# Reading a nanobody interface, one substitution at a time

The target is an EthD domain-containing protein from Mesorhizobium sp. 131-2-1, and the binder is a nanobody. Both chains are numbered sequentially from their first residue, so the nanobody numbers follow no antibody scheme.

Target sequence: MAKMLVIYKTPADPEAFDRHYFEVHVPLAKKLPGLRRYDISRRPIIKRSAGEMPYLVGTLYFDSLADMQSAFATEIGIACAADRRILAPGDDDLTMLLFDVDEV

Starting nanobody sequence: QVQLVESGGGLVQTGDSLRLSCAASGRTSSIAAMGWFRQAPGKERELVAAIMFELDFTYYADFAKGRFTISRDNAKNMLYLRMSSLKPEDTAVYYCAAYTYYIDDGTVKITLYWGQGTQVTVSS

Here is the predicted structure of the unmutated complex.
Amino acid sequence: MAKMLVIYKTPADPEAFDRHYFEVHVPLAKKLPGLRRYDISRRPIIKRSAGEMPYLVGTLYFDSLADMQSAFATEIGIACAADRRILAPGDDDLTMLLFDVDEV
Amino acid sequence: QVQLVESGGGLVQTGDSLRLSCAASGRTSSIAAMGWFRQAPGKERELVAAIMFELDFTYYADFAKGRFTISRDNAKNMLYLRMSSLKPEDTAVYYCAAYTYYIDDGTVKITLYWGQGTQVTVSS
Repeated sequence: MAKMLVIYKTPADPEAFDRHYFEVHVPLAKKLPGLRRYDISRRPIIKRSAGEMPYLVGTLYFDSLADMQSAFATEIGIACAADRRILAPGDDDLTMLLFDVDEV
Repeated sequence: QVQLVESGGGLVQTGDSLRLSCAASGRTSSIAAMGWFRQAPGKERELVAAIMFELDFTYYADFAKGRFTISRDNAKNMLYLRMSSLKPEDTAVYYCAAYTYYIDDGTVKITLYWGQGTQVTVSS
């Protein structure tokens, strides 16, 4: 199993962010080939550390990093990755973590 | 709005190596991914390898794994394909491709641009 964890900072316009996220980004991402699950954080997020409070945490689930790479090599995957720039224009507006998962 | 020019093709023997180059020009800041495709006579164009820029992922078709390496030089707007252990079945026209995006009324649209192609011929 592999995960893509996407952690958004508070956007300049939260209402515009939410509209685009739920009306455009989520439907597009649900078309990713090999996507097994897609969930998001519910507000409020409880943060037990210092630093900036996340606005939204999204998690996309694939069977492997290889399957994730294959998904993002498609036109849908390329569009989905590029659509992120509408939600978070700067590279510092979000954190993306991509990894295989071990069960412990 | 993006131009792609391939070079480096030619006639080689089985087992040889070859490096293809692709120079991108124009509105290169809109490029979301680049890749190499190939088309053998009588066959459909097929993806060989790609780099997805936003995630810095690479992809290889099964026939390319272990033999071909895709790379890029962002400063020069260059894409490369190093091909090793070449076989006669690798004979094809190789095309550079760029997936570009633009925002139209709040929606991302993808446009695919192609180079002219470069012939690779691998003799027995």

Everything said here about structure and binding comes from computer prediction; nothing has been measured.

## The site

The modelled site on the target is largely greasy. Met4, Met96 and Leu98 lie in strands, while Met68, Phe72, Ala73, Ile78, Ala79, Ala81 and Ala82 lie in helices. Charged residues sit among them: Glu75, Asp83, Arg84 and Arg85.

The nanobody meets this surface mostly with CDR2 and CDR3. From CDR2, Met52, Leu55, Phe57 and Tyr59 cover the area around Phe72, and Glu54 forms salt bridges with Arg84 and Arg85. From CDR3, Tyr99, Tyr101, Ile103, Val108 and Ile110 lie along the helical residues from Glu75 to Ile86. Ala33, in CDR1, touches Ile78.

Each step below makes one substitution in the reference, which is the best design so far. A substitution is kept only if the prediction improves.

## M52F

Would M52F, in CDR2, disrupt binding to the target? Yes, binding is predicted to be weaker, and the reference stays as it is. Met52 rests against the target's Phe72 and Ala73. Phe52 keeps Phe72, gives up Ala73 and reaches Gly77, Ile78 and Ala81. More neighbors do not help here; perhaps the rigid ring suits this spot less well than flexible Met.

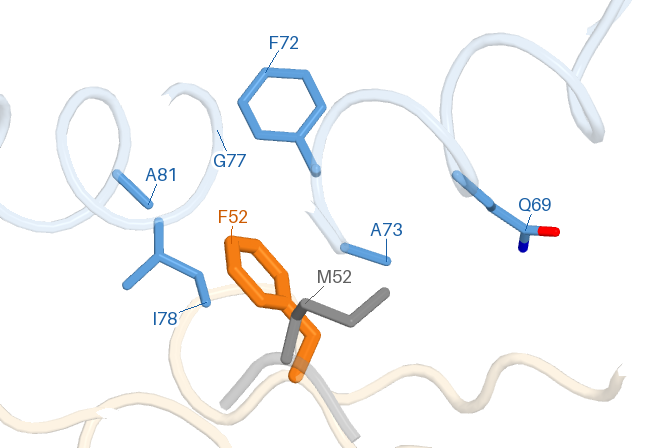
Close-up of M52F, with the old side chain gray, the new one orange and target residues, including Phe72, Ala73 and Ile78, blue. Only one of the repeated predictions is pictured each time, with dashes for its possible hydrogen bonds; the description keeps to bonds found in a majority of the models.

## G106I

With G106I, in CDR3, is binding to the target tightened or loosened? Loosened, by the model's reckoning, so the substitution is dropped. Gly106 only grazes the target's His20 and Ile86. In the variant, the backbone of residue 106 forms a hydrogen bond to His20, yet the prediction still worsens. The contacts do not explain why.

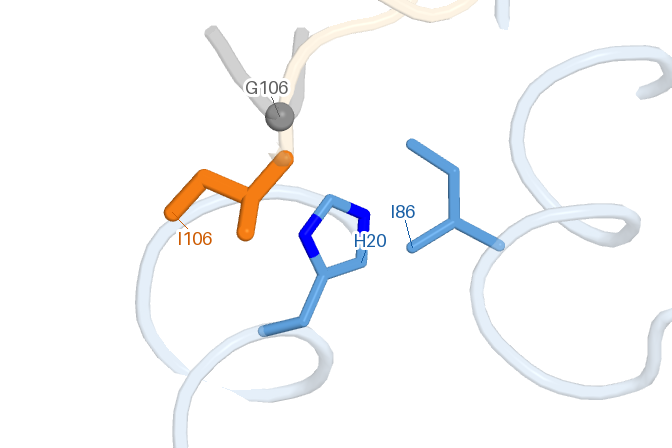
Close-up of G106I beside target residues His20 and Ile86.

## A33D

What's the likely effect of A33D, in CDR1? Likely a loss in predicted binding, and the reference is unchanged. Both Ala33 and Asp33 sit against the target's Ile78. Elsewhere, Phe57 loses its contact with Phe72, and Ile110 loses Glu75. A plausible reason is that a negative charge is poorly matched to greasy Ile78.

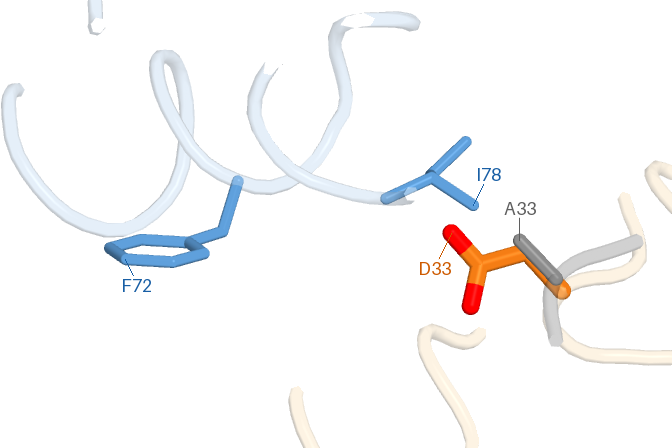
Close-up of A33D, with target residues Phe72 and Ile78.

## I110L

Would I110L, in CDR3, disrupt binding to the target? No, it is predicted to enhance binding, and Leu110 becomes part of the reference. Ile110 touches the target's Glu75, Ile78 and Ala79, and Leu110 touches the same residues. The two side chains are equally greasy but differently branched, so a better fit is possible, though the contact pattern alone does not show it.

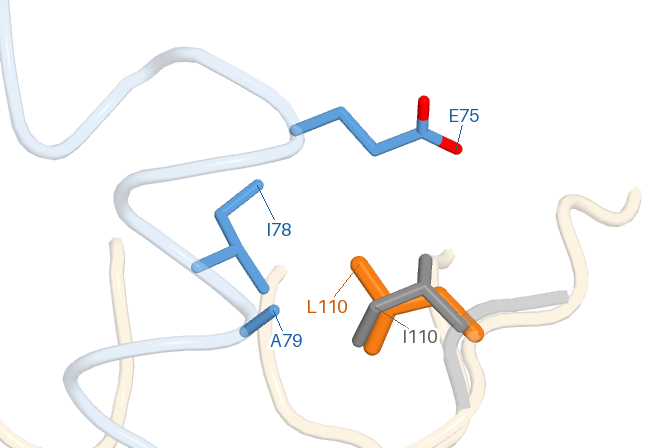
Close-up of I110L against target residues Glu75, Ile78 and Ala79.

## F57I

With F57I, in CDR2, is binding to the target tightened or loosened? Loosened, according to the prediction, so Phe57 remains. It spans the target's Met68, Gln69, Phe72 and Leu98, whereas Ile57 keeps only Gln69. Val108 also loses Ala79. Ile is smaller than Phe, and probably cannot cover the same greasy ground.

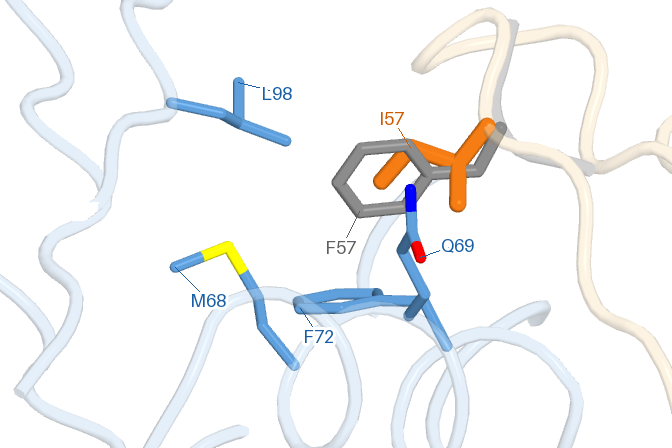
Close-up of F57I, with target residues Met68, Gln69, Phe72 and Leu98.

## A32F

What's the likely effect of A32F, in CDR1? Likely a large loss in predicted binding, and the substitution is not kept. Ala32 merely brushes the target's Ile78, while Phe32 presses on Ile78, Ala82 and Arg85. Around it, Met52 gains Ile78, but Glu54 loses Ala81 and Leu55 loses Met4. The bulky ring may push its CDR2 neighbors out of good positions.

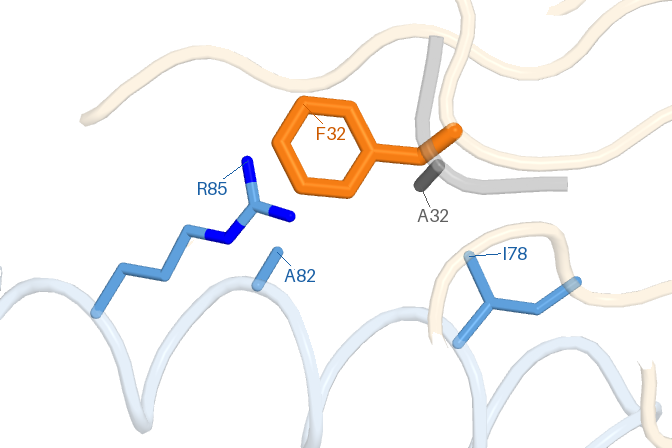
Close-up of A32F, with target residues Ile78, Ala82 and Arg85.

## F57Y

Would F57Y, back in CDR2, disrupt binding to the target? Yes, the model expects weaker binding, and Phe57 stays in the reference. Tyr57 keeps the target's Gln69 and Leu98 but loses Met68 and Phe72. Tyr is Phe with a hydroxyl added, and that polar group is probably unwelcome in such greasy surroundings.

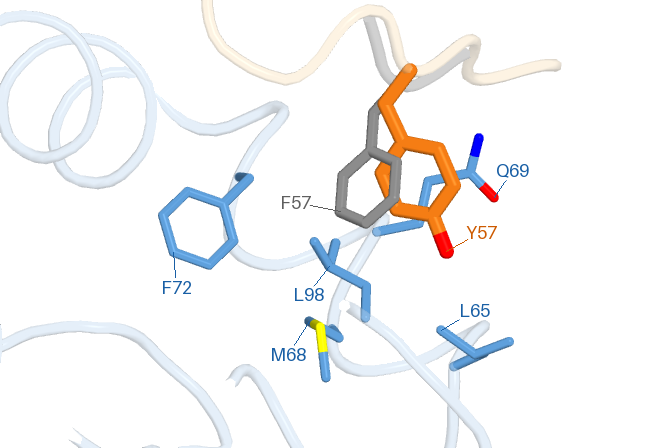
Close-up of F57Y, with target residues including Met68, Gln69, Phe72 and Leu98.

## E54S

With E54S, in CDR2, is binding to the target tightened or loosened? Loosened, and by a wide margin in the prediction, so Glu54 is retained. Glu54 lies against the target's Ala81 and forms salt bridges with Arg84 and Arg85. Ser54 has only slight contact with Ala81 and Arg84. Losing the negative charge that pairs with those arginines is the likely reason.

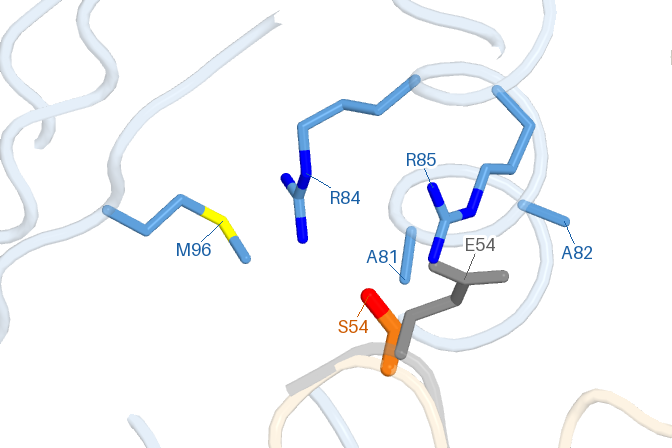
Close-up of E54S, with target residues including Ala81, Arg84 and Arg85.

## L55I

What's the likely effect of L55I, in CDR2? Likely no real change in predicted binding, so the reference keeps Leu55. Leu55 touches the target's Met4, Phe72, Ala81 and Met96; Ile55 holds on to Phe72 and Met96. Phe57 also loses Phe72. Since Ile is as greasy as Leu, the character of the spot is preserved, which may offset the lost contacts.

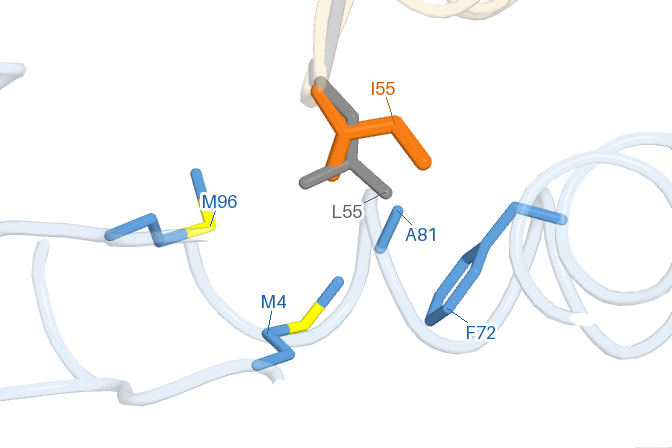
Close-up of L55I, with target residues Met4, Phe72, Ala81 and Met96.

## Y99W

Would Y99W, in CDR3, disrupt binding to the target? No, predicted binding looks undisturbed, and with no gain to keep, Tyr99 stays. Tyr99 touches the target's Glu75 and Ile78, while Trp99 keeps Ile78 alone. Both are large aromatic residues, so either can probably cover Ile78.

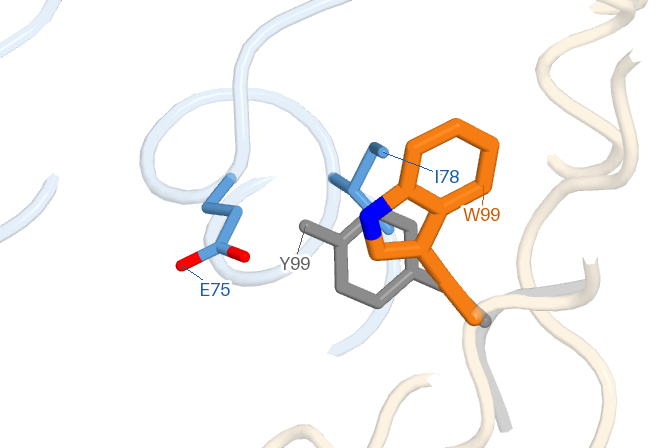
Close-up of Y99W, with target residues Glu75 and Ile78.

## Y101H

With Y101H, in CDR3, is binding to the target tightened or loosened? Loosened, the prediction suggests, and the reference does not change. Tyr101 and His101 both touch the target's Ala82. Nearby, Met52 trades Ala73 for Ala81, and Leu55 loses Met4. His is smaller and more polar than Tyr, which may make it a poorer partner for Ala82.

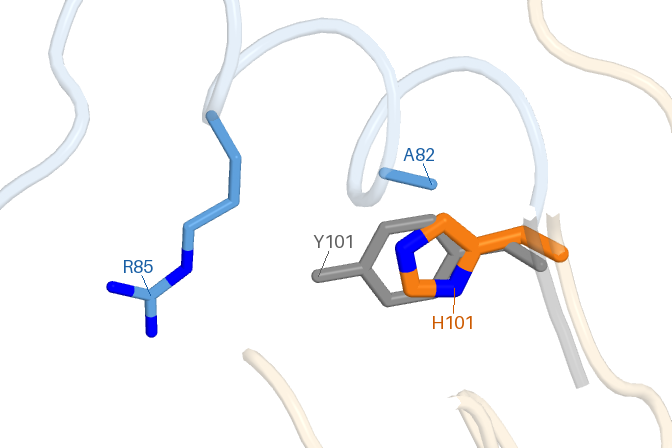
Close-up of Y101H, with target residues Ala82 and Arg85.

## F57M

What's the likely effect of F57M, in CDR2? Likely a gain in predicted binding, and Met57 joins Leu110 in the reference. Met57 keeps the target's Met68, Gln69 and Phe72 and gives up Leu98. Met is greasy, long and flexible, so it may settle among these residues more easily than Phe, without the shortness of Ile or the hydroxyl of Tyr.

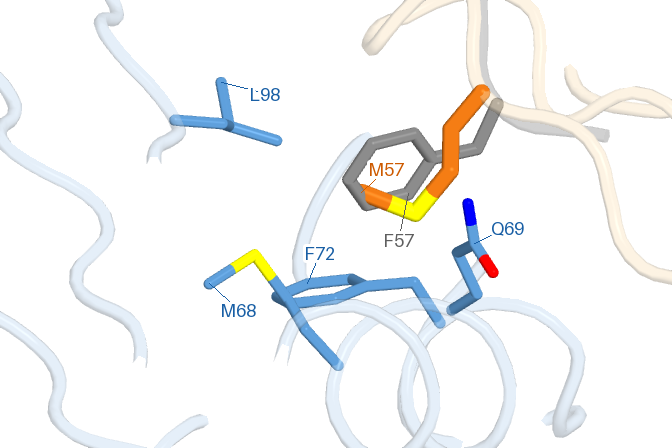
Close-up of F57M, with target residues Met68, Gln69, Phe72 and Leu98.

## I103S

Would I103S, in CDR3, disrupt binding to the target? Yes, severely, in the model's estimate, so Ile103 remains. Ile103 and Ser103 both contact the target's Ile86. Elsewhere, Met57 loses Met68, and Val108 loses Ala79 and Ala82. Ser is small and polar, probably a weak substitute for a greasy side chain facing Ile86.

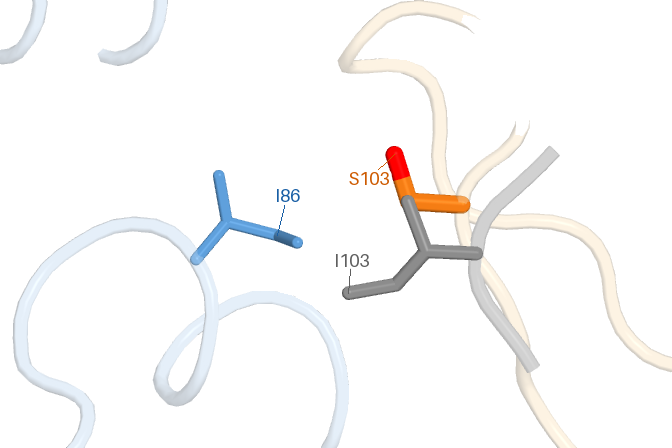
Close-up of I103S beside target residue Ile86.

## G106S

With G106S, in CDR3, is binding to the target tightened or loosened? Seemingly neither, as far as the prediction shows, and Gly106 is kept. Like Gly106, Ser106 makes only marginal contact with the target's His20 and Ile86, although Val108 loses Ala79. A small residue at this edge probably changes little.

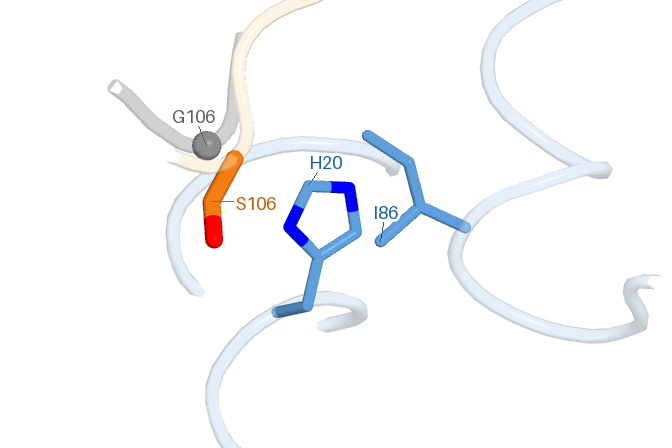
Close-up of G106S, with target residues His20 and Ile86.

## Y59L

What's the likely effect of Y59L, in CDR2? Likely a loss in predicted binding, and the reference holds. Tyr59 touches the target's Ser70 and Ala73, but Leu59 keeps only Ala73. Met57 picks up Leu98, which does not make up the difference. Leu lacks the aromatic ring and hydroxyl of Tyr, and so may suit mixed surroundings less well.

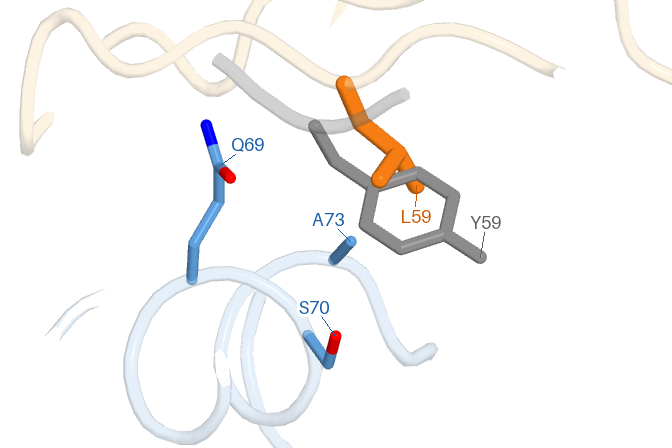
Close-up of Y59L, with target residues Gln69, Ser70 and Ala73.

## Y99D

Would Y99D, in CDR3, disrupt binding to the target? Yes, profoundly, if the prediction holds, so Tyr99 stays. Tyr99 contacts the target's Glu75 and Ile78. Asp99 instead forms a salt bridge with Arg85, and the nanobody is modelled in a different pose. The new charge pair evidently does not compensate; Asp offers no greasy surface for Ile78 and would sit poorly near negative Glu75.

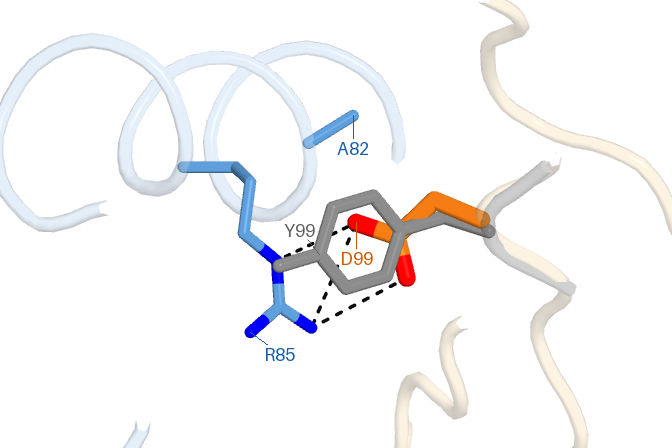
Close-up of Y99D, with the old binder laid onto the new pose and target residues Ala82 and Arg85 drawn.

## L55K

With L55K, in CDR2, is binding to the target tightened or loosened? Loosened, drastically, by the computed result, and Leu55 is retained. Leu55 lies among the target's Met4, Phe72, Ala81 and Met96. For Lys55 the model cannot settle on a trustworthy arrangement, so its contacts cannot be read. A positive charge among such greasy residues is the likely problem.

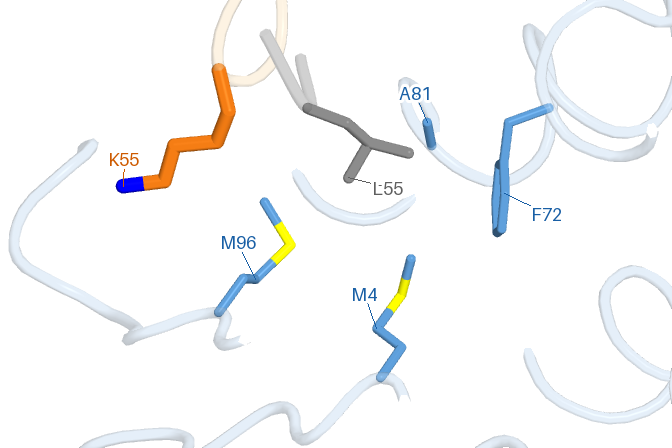
Close-up of L55K, laid onto the earlier design's pose, with target residues Met4, Phe72, Ala81 and Met96.

## V108L

What's the likely effect of V108L, in CDR3? Likely no real change in predicted binding, so the reference keeps Val108. Val108 touches the target's Ala79, Ala82 and Asp83; Leu108 loses Asp83. Met57 gains Leu98 and Tyr101 gains Arg85, while Leu110 loses Glu75. Both residues are greasy and similar in size, which may be why the exchange is neutral.

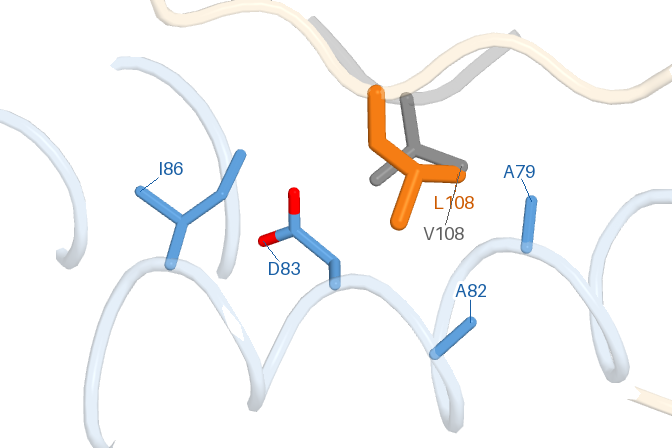
Close-up of V108L, with target residues Ala79, Ala82, Asp83 and Ile86.

## The design that results

The best design is the starting nanobody with I110L/F57M. It is predicted to bind far better than the start, and its modelled interface is confident.

Final nanobody sequence: QVQLVESGGGLVQTGDSLRLSCAASGRTSSIAAMGWFRQAPGKERELVAAIMFELDMTYYADFAKGRFTISRDNAKNMLYLRMSSLKPEDTAVYYCAAYTYYIDDGTVKLTLYWGQGTQVTVSS

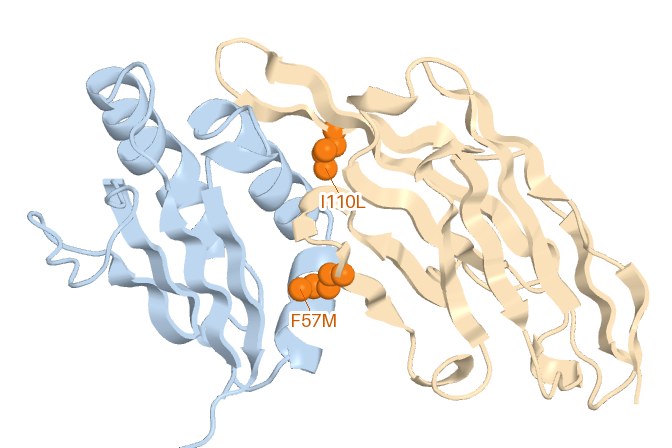
The whole final complex, with the target pale blue, the binder pale orange and the side chains that differ from the start shown as orange spheres.

## What this target wants from a binder

The predictions favor a greasy CDR2 centered on the target's Phe72. Position 55 accepts Leu or Ile but not Lys. Position 57 does best with Met, ahead of Phe, while Ile and Tyr do worse than Phe. At position 52, Met is preferred to Phe, and at position 59, Tyr to Leu.

Beside that patch, Glu54 should keep its negative charge facing Arg84 and Arg85. Charge does not help everywhere: Asp99 also pairs with Arg85, yet the prediction collapses.

In CDR3, position 99 wants a large aromatic residue, Tyr or Trp, over Ile78. Position 101 favors Tyr over His, and position 103 favors Ile over Ser. Position 108 takes Val or Leu equally well, and position 110 prefers Leu to Ile, for reasons the contacts leave open.

At the margins, small is safer. Gly or Ser serves at position 106, where Ile does worse, and Ala32 is much preferred to Phe. Ala33 is preferred to Asp, though no other greasy residue is tried there. Above all, the predictions advise against placing charge in the greasy center, and against judging a substitution by how many neighbors it gains.